Side-chain replacements in a minibinder against an Activator of Hsp90 ATPase 1 family protein

The target is an Activator of Hsp90 ATPase 1 family protein from Actinomycetes.

Target sequence: MTKREPTGRVAATAAGRALLLERYFDADIDEVWASITESDRTARWFGRWTGTPGVGAEVMVTMGFEEGSPTMPMTITACEPPRRLCLQATDEYGEWNLEVLIDRDGERTRLTFLHHLGAGTDPGETGPGWEFYLDALVAAEAGRSLPDFDEGYFPGMVAYYRGE

Starting binder: MSELDELAERGDVEGYGRRLLRNVAIFRDVVERRAKAAGKEPDVNSAGFPHYNLRRRYLRKKYRIYLEMEEKQLAKQ

Predicted starting complex, target first:
Amino acid sequence: MTKREPTGRVAATAAGRALLLERYFDADIDEVWASITESDRTARWFGRWTGTPGVGAEVMVTMGFEEGSPTMPMTITACEPPRRLCLQATDEYGEWNLEVLIDRDGERTRLTFLHHLGAGTDPGETGPGWEFYLDALVAAEAGRSLPDFDEGYFPGMVAYYRGE
Amino acid sequence: MSELDELAERGDVEGYGRRLLRNVAIFRDVVERRAKAAGKEPDVNSAGFPHYNLRRRYLRKKYRIYLEMEEKQLAKQ
Repeated sequence: MTKREPTGRVAATAAGRALLLERYFDADIDEVWASITESDRTARWFGRWTGTPGVGAEVMVTMGFEEGSPTMPMTITACEPPRRLCLQATDEYGEWNLEVLIDRDGERTRLTFLHHLGAGTDPGETGPGWEFYLDALVAAEAGRSLPDFDEGYFPGMVAYYRGE
Repeated sequence: MSELDELAERGDVEGYGRRLLRNVAIFRDVVERRAKAAGKEPDVNSAGFPHYNLRRRYLRKKYRIYLEMEEKQLAKQ
């Protein structure tokens, strides 16, 4: 029986609260950067994208792991290769402000994922899904089969992210 | 570790149904909290990014399994 344990936390930042999740890779920084920025690579764990990239540009991400493979616009709000990528998306309830940082941690590459939360936003909503997508990234980078999205992510991690 | 998978393996249709309903209730609560924070009415059919359809896909898959289990149980009675 596979037990899924949450890895992230809600952290205070200068801009407010953020979900903060970390993953570690044996690959170098440039390889991890490619995994999160090249469309053929992002297709393996998150979604293929199209459009001309650049700060201020909107790219169209096809969410292949979501029901119906919806296409979602995402705006690149910062891009500092190979170490920092910021993205913004909008749903009917507001904005999603995402930040990825890549650095060295000893012999490994660390990816830090931040989802900057609006006031009153429920971290139980988003924590489980990001745990899944980051586990999928690690699996894809390692050439392993992706995890299934299951009860161990949702609702299994909701209480943890709510501090309950 | 999926309790739904264990319940399905045991053929425990009522247990599976109760657990699935609890999971649906938690999903509704998540949507309600998000909508309240935005000052809006909740809509469980919202295309919220990126996790709404991931959760909906999961719940719909488990509901189909529930219906299959229920059909098999009725056919034996």

All structures and binding outcomes here are computed predictions, not assay results.

Round 1. Arg33Phe + His51Asn makes the modelled interaction much weaker than in the starting binder, which remains the running best. Binder Arg33 lay against target Asp122 and Arg162, while binder His51 hydrogen-bonded to the target's Thr126 backbone and touched its Gly129, Trp130 and Tyr133. The variant cannot be placed reliably, so its contacts offer no explanation.

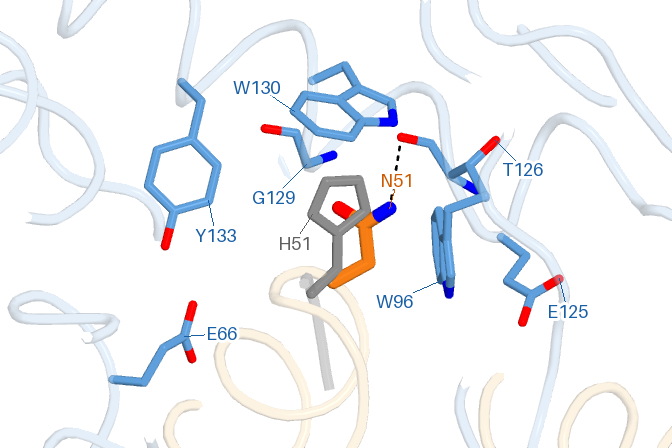
His51Asn, with the old side chain gray, the new one orange, and target residues including Thr126, Trp130 and Tyr133 blue. The close-ups each come from a single predicted structure, whose polar contacts are dashed; the discussion ignores those that don't recur across predictions.

Round 2. Met1Ser + Val30Ile + Ala37Arg leaves predicted affinity about level and is not kept. Binder position 1 stays peripheral, and isoleucine meets target Glu125 and Phe154 as valine did. The arginine gains a salt bridge to target Glu125, perhaps offset by lost hydrogen bonds to target Glu92 and Tyr93.

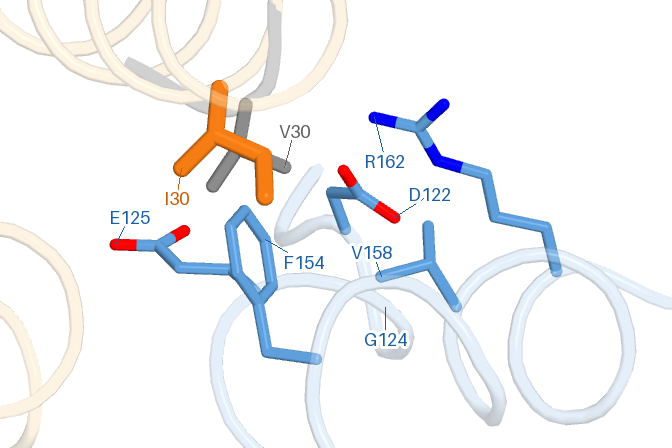
Val30Ile with target Glu125, Phe154 and Val158.

Round 3. Glu3Gln + Phe49Tyr is predicted to impair binding and is discarded. Binder Phe49 occupied a hydrophobic pocket lined by target Met63, Met72, Met74 and Trp96. Tyrosine sits elsewhere, hydrogen-bonding to target Glu125, plausibly because burying its hydroxyl is costly. The binder also loses bonds to target Glu151, including one from position 3.

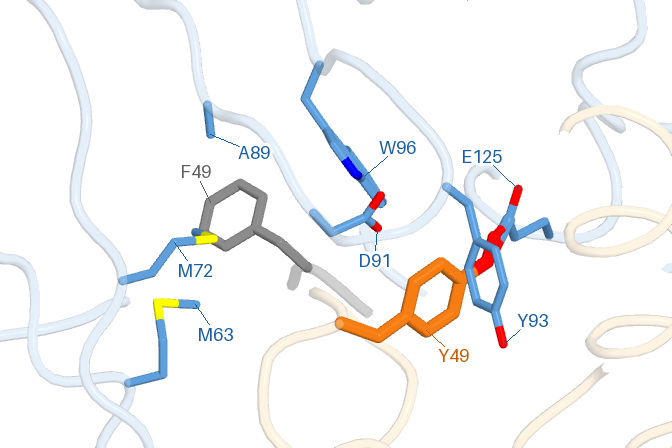
Phe49Tyr with target Met63, Met72, Tyr93, Trp96 and Glu125.

Round 4. With Arg19Val + Lys40Arg, predicted affinity decreases, so the starting binder stays. Arginine at binder loop position 40 reproduces lysine's contacts with target Glu92 and Tyr93. The likelier cause is the uncharged valine, which gives up a salt bridge to target Glu151, while the binder's first helix also loses its hold there.

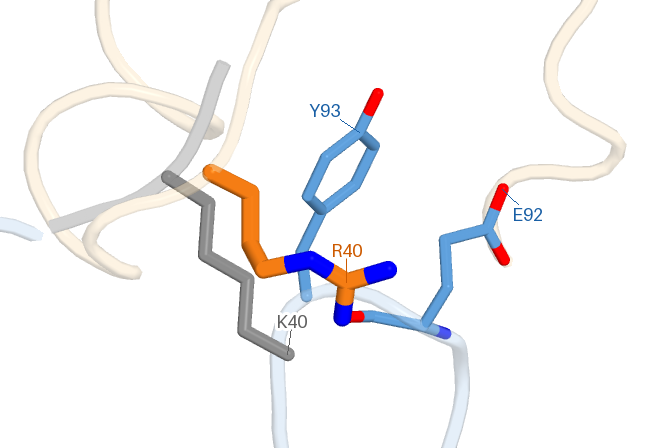
Lys40Arg with target Glu92 and Tyr93.

Round 5. With Ile26Val + Arg55Met, predicted affinity increases, giving a new running best. Valine in the binder's second helix keeps the contacts with target Phe154, Pro155 and Val158. Methionine in the third helix forfeits a hydrogen bond to the target's Glu125 backbone but still rests against its Phe149 and Phe154. An uncharged chain may suit these aromatic rings better, though neither replacement is tested alone.

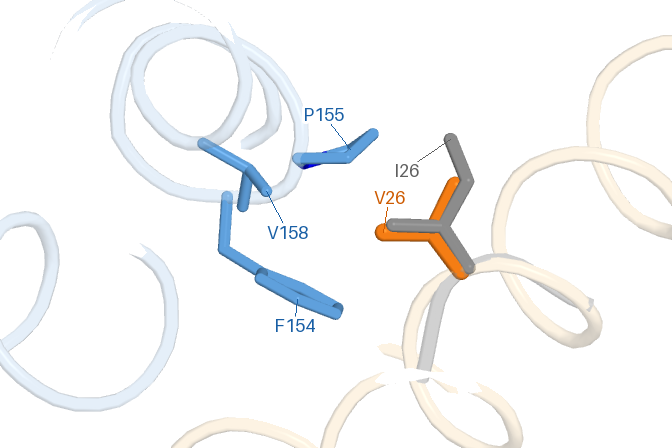
Ile26Val with target Phe154, Pro155 and Val158.

Round 6. Arg19Lys + Arg34Lys + His51Gly weakens the modelled interaction and is dropped. Both lysines preserve their salt bridges, although binder position 34 no longer reaches target Trp96. Glycine surrenders histidine's contacts around target Thr126 and Trp130, and hydrogen bonds from binder Asn23, Phe49 and Tyr52 disappear. Any of these losses could contribute.

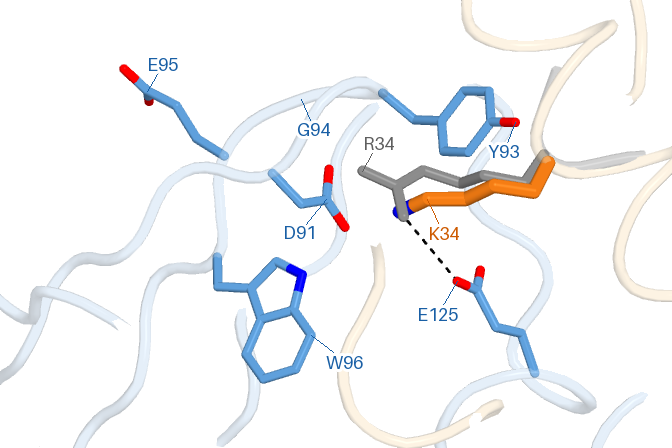
Arg34Lys with target Asp91, Tyr93, Trp96 and Glu125.

Round 7. After Leu4Arg + Pro42Asp, the modelled interface deteriorates, and the running best stands. Binder Leu4 held target Glu151 through packing and a backbone hydrogen bond, whereas arginine only grazes target Lys3. Binder Ser2 and Glu3 release that glutamate too. This probably matters more than losing binder Pro42's faint contact with target Tyr93.

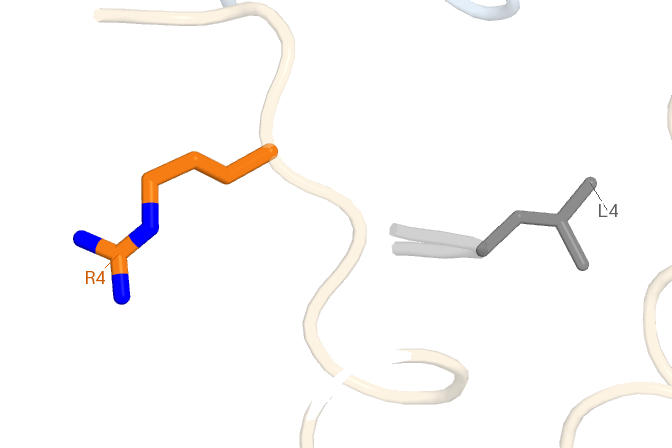
Leu4Arg, with the old binder overlaid on the new pose and no target residue near enough to draw.

Round 8. After His51Gly + Tyr52Ile + Tyr58Leu, the modelled interface improves, and all three third-helix replacements join the running best. Isoleucine stays against target Glu125 without tyrosine's hydrogen bond, and leucine still meets target Phe149, Asp150 and Glu151. Glycine makes almost no contact, and binder Arg34 loses its salt bridges, while binder Ser46 gains a hydrogen bond to target Tyr93. Smaller side chains may let the binder settle differently, but the contacts do not clearly explain the gain. Because His51Gly also appears in round 6, its own effect remains uncertain.

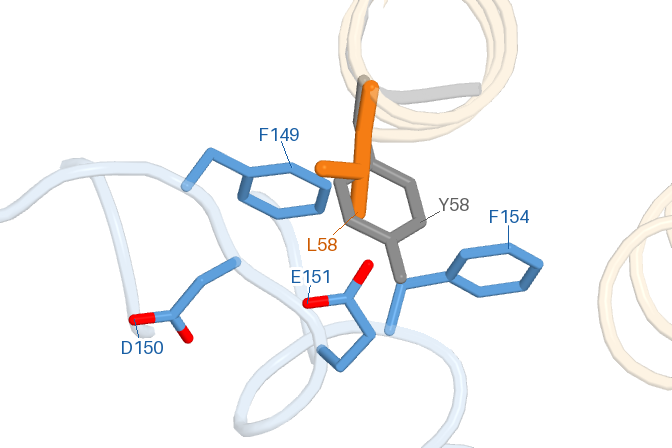
Tyr58Leu with target Phe149, Asp150, Glu151 and Phe154.

Round 9. Lys40His + Phe49Gln lowers predicted affinity and is set aside. Histidine stays beside target Glu92 and Tyr93. Glutamine abandons the target pocket of Phe46, Met63, Met72, Met74, Trp96 and Trp130, touching only target Tyr93. As in round 3, a polar group seems poorly suited to that hydrophobic site.

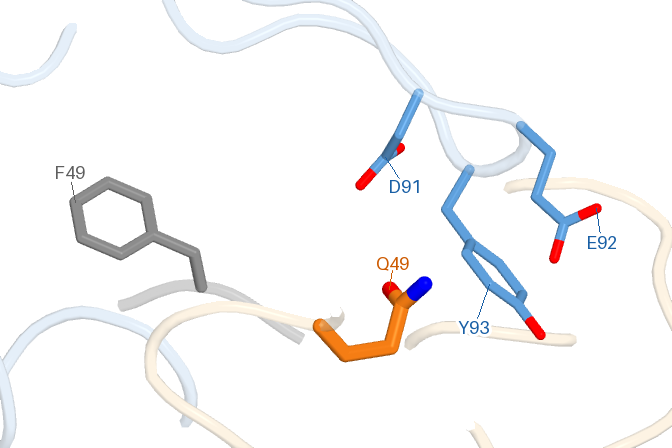
Phe49Gln with target Asp91, Glu92 and Tyr93, the old binder overlaid on the new pose.

Round 10. Glu6Arg + Phe27Tyr has little effect on predicted binding and is not adopted. Binder position 6 merely brushes target Met1 with either charge. Both aromatic rings at binder position 27 lie against target Phe154, suggesting that a hydroxyl is tolerated here.

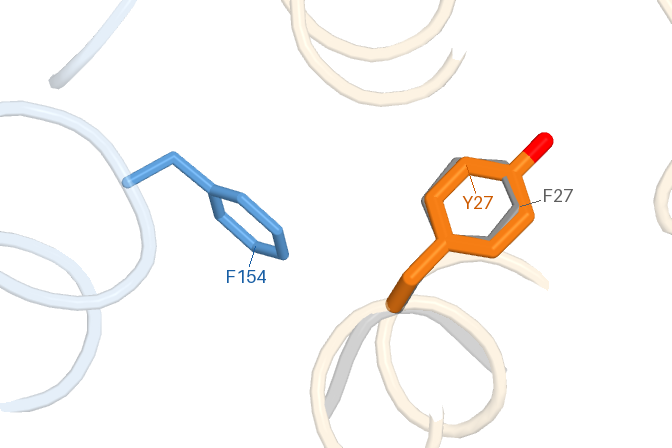
Phe27Tyr with target Phe154.

Round 11. With Ala37Ser + Leu58Gln, the modelled interaction holds steady, and the running best is unchanged. Both replacements trade packing for hydrogen bonds to the target backbone: serine at Gly120, and glutamine at Phe149, Asp150 and Phe154. Polar groups must shed water to form such bonds, which may explain the even exchange.

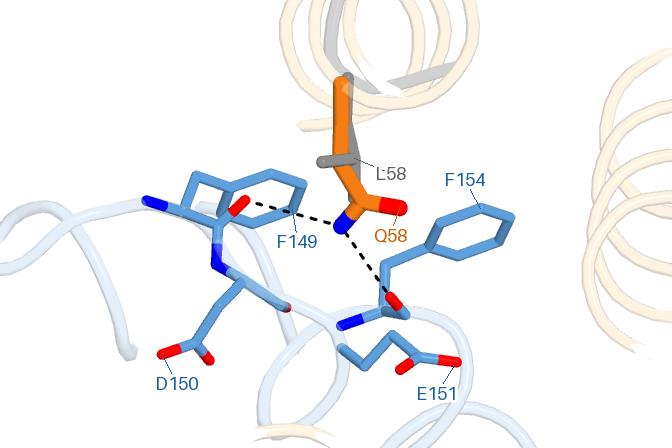
Leu58Gln with target Phe149, Asp150, Glu151 and Phe154.

Round 12. Leu54Ile + Met55Tyr yields similar predicted affinity and is not retained. Tyrosine adds hydrogen bonds to the backbone of target Glu125 and Gly129 while keeping methionine's aromatic partners. Isoleucine, branched nearer the backbone than leucine, loses target Glu66 and Tyr133. Gains and losses may cancel.

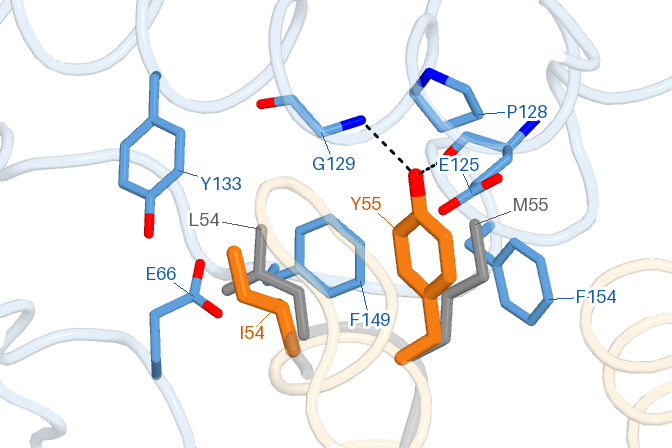
Leu54Ile + Met55Tyr with target Glu66, Glu125, Gly129, Tyr133 and Phe149.

Round 13. Met1Arg + Ser46Ala leaves the modelled interface about as good as before and is not carried forward. The binder's first residue still only skims target Met1 and Thr2. Alanine touches target Tyr93 without serine's hydrogen bond, so that bond appears dispensable.

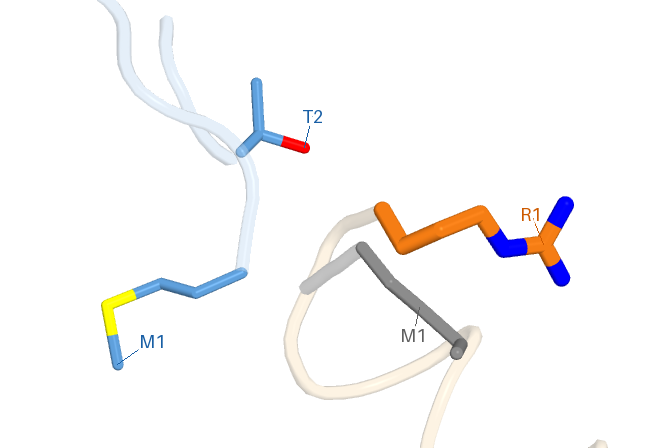
Met1Arg with target Met1 and Thr2.

Round 14. With Phe27Tyr + Ala38Phe, predicted binding hardly changes, and neither replacement is kept. Tyrosine again meets target Phe154, and phenylalanine leans on target Tyr93 as alanine did, finding no new partner. Binder Arg34 regains a salt bridge to target Glu125, while binder Ser46 loses its hydrogen bond.

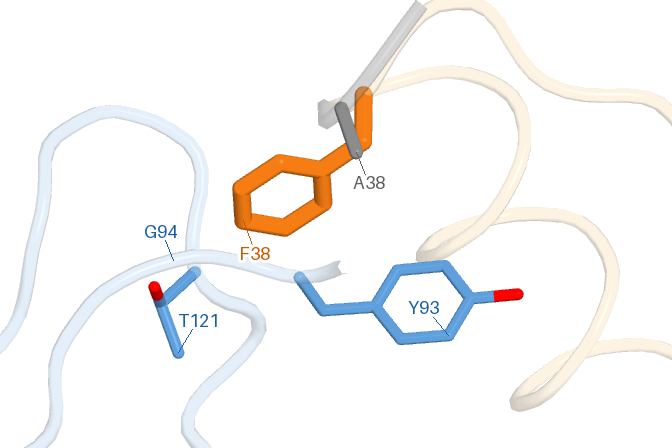
Ala38Phe with target Tyr93, Gly94 and Thr121.

Round 15. Phe49Pro + Leu58Tyr is predicted to impair binding and is rejected. Proline touches target Trp96 and Thr126 but misses the pocket's methionines. The restored tyrosine stays against target Phe149 and Asp150. An underfilled pocket is a likely cause, although undoing one of round 8's replacements may contribute.

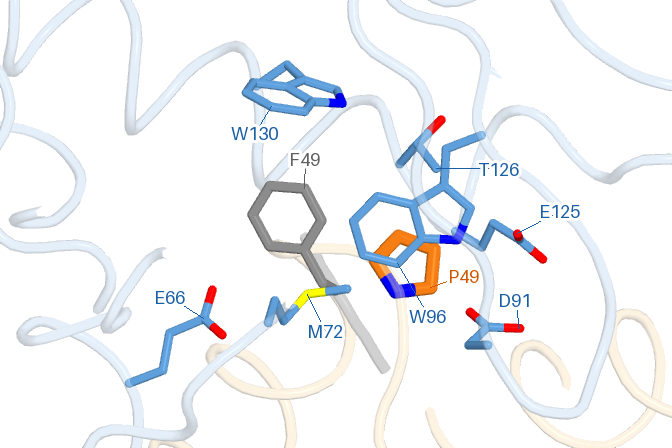
Phe49Pro with target Met72, Trp96, Thr126 and Trp130.

The overall best design comes from round 8. It carries Ile26Val + His51Gly + Tyr52Ile + Arg55Met + Tyr58Leu, and its confidently modelled interaction is predicted to be much stronger than the starting binder's.

Final binder: MSELDELAERGDVEGYGRRLLRNVAVFRDVVERRAKAAGKEPDVNSAGFPGINLMRRLLRKKYRIYLEMEEKQLAKQ

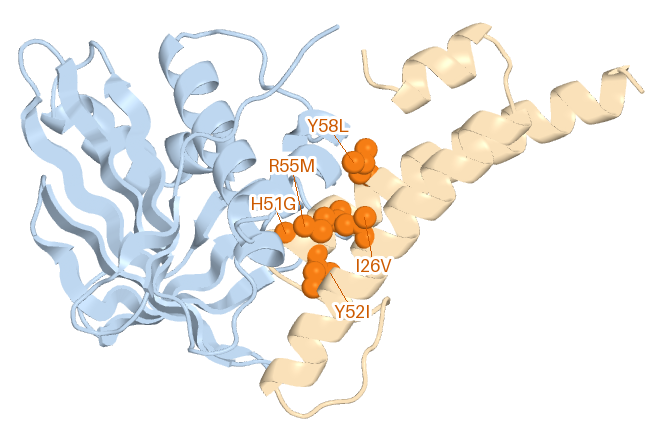
The final complex, with the target pale blue, the binder pale orange, and side chains that differ from the start as orange spheres.

The predictions favor phenylalanine at binder position 49, filling the target's methionine- and tryptophan-lined pocket. Every variant with a more polar or smaller residue there fares worse, though each carries a second replacement. Hydrophobic binder residues at 26, 27, 54, 55 and 58 cover the target surface around Phe149 and Phe154. Val26 with Met55 is favored as a pair, and Gly51, Ile52 and Leu58 as a set.

Around this core, the best model pairs binder Asp29 with target Arg162, binder Arg56 and Arg60 with target Glu67, and binder Lys62 with target Glu151. The predictions argue against loosening the hold of binder Ser2 and Leu4 on that last glutamate, and show no clear reward for simply adding hydrogen bonds or bulk at the rim.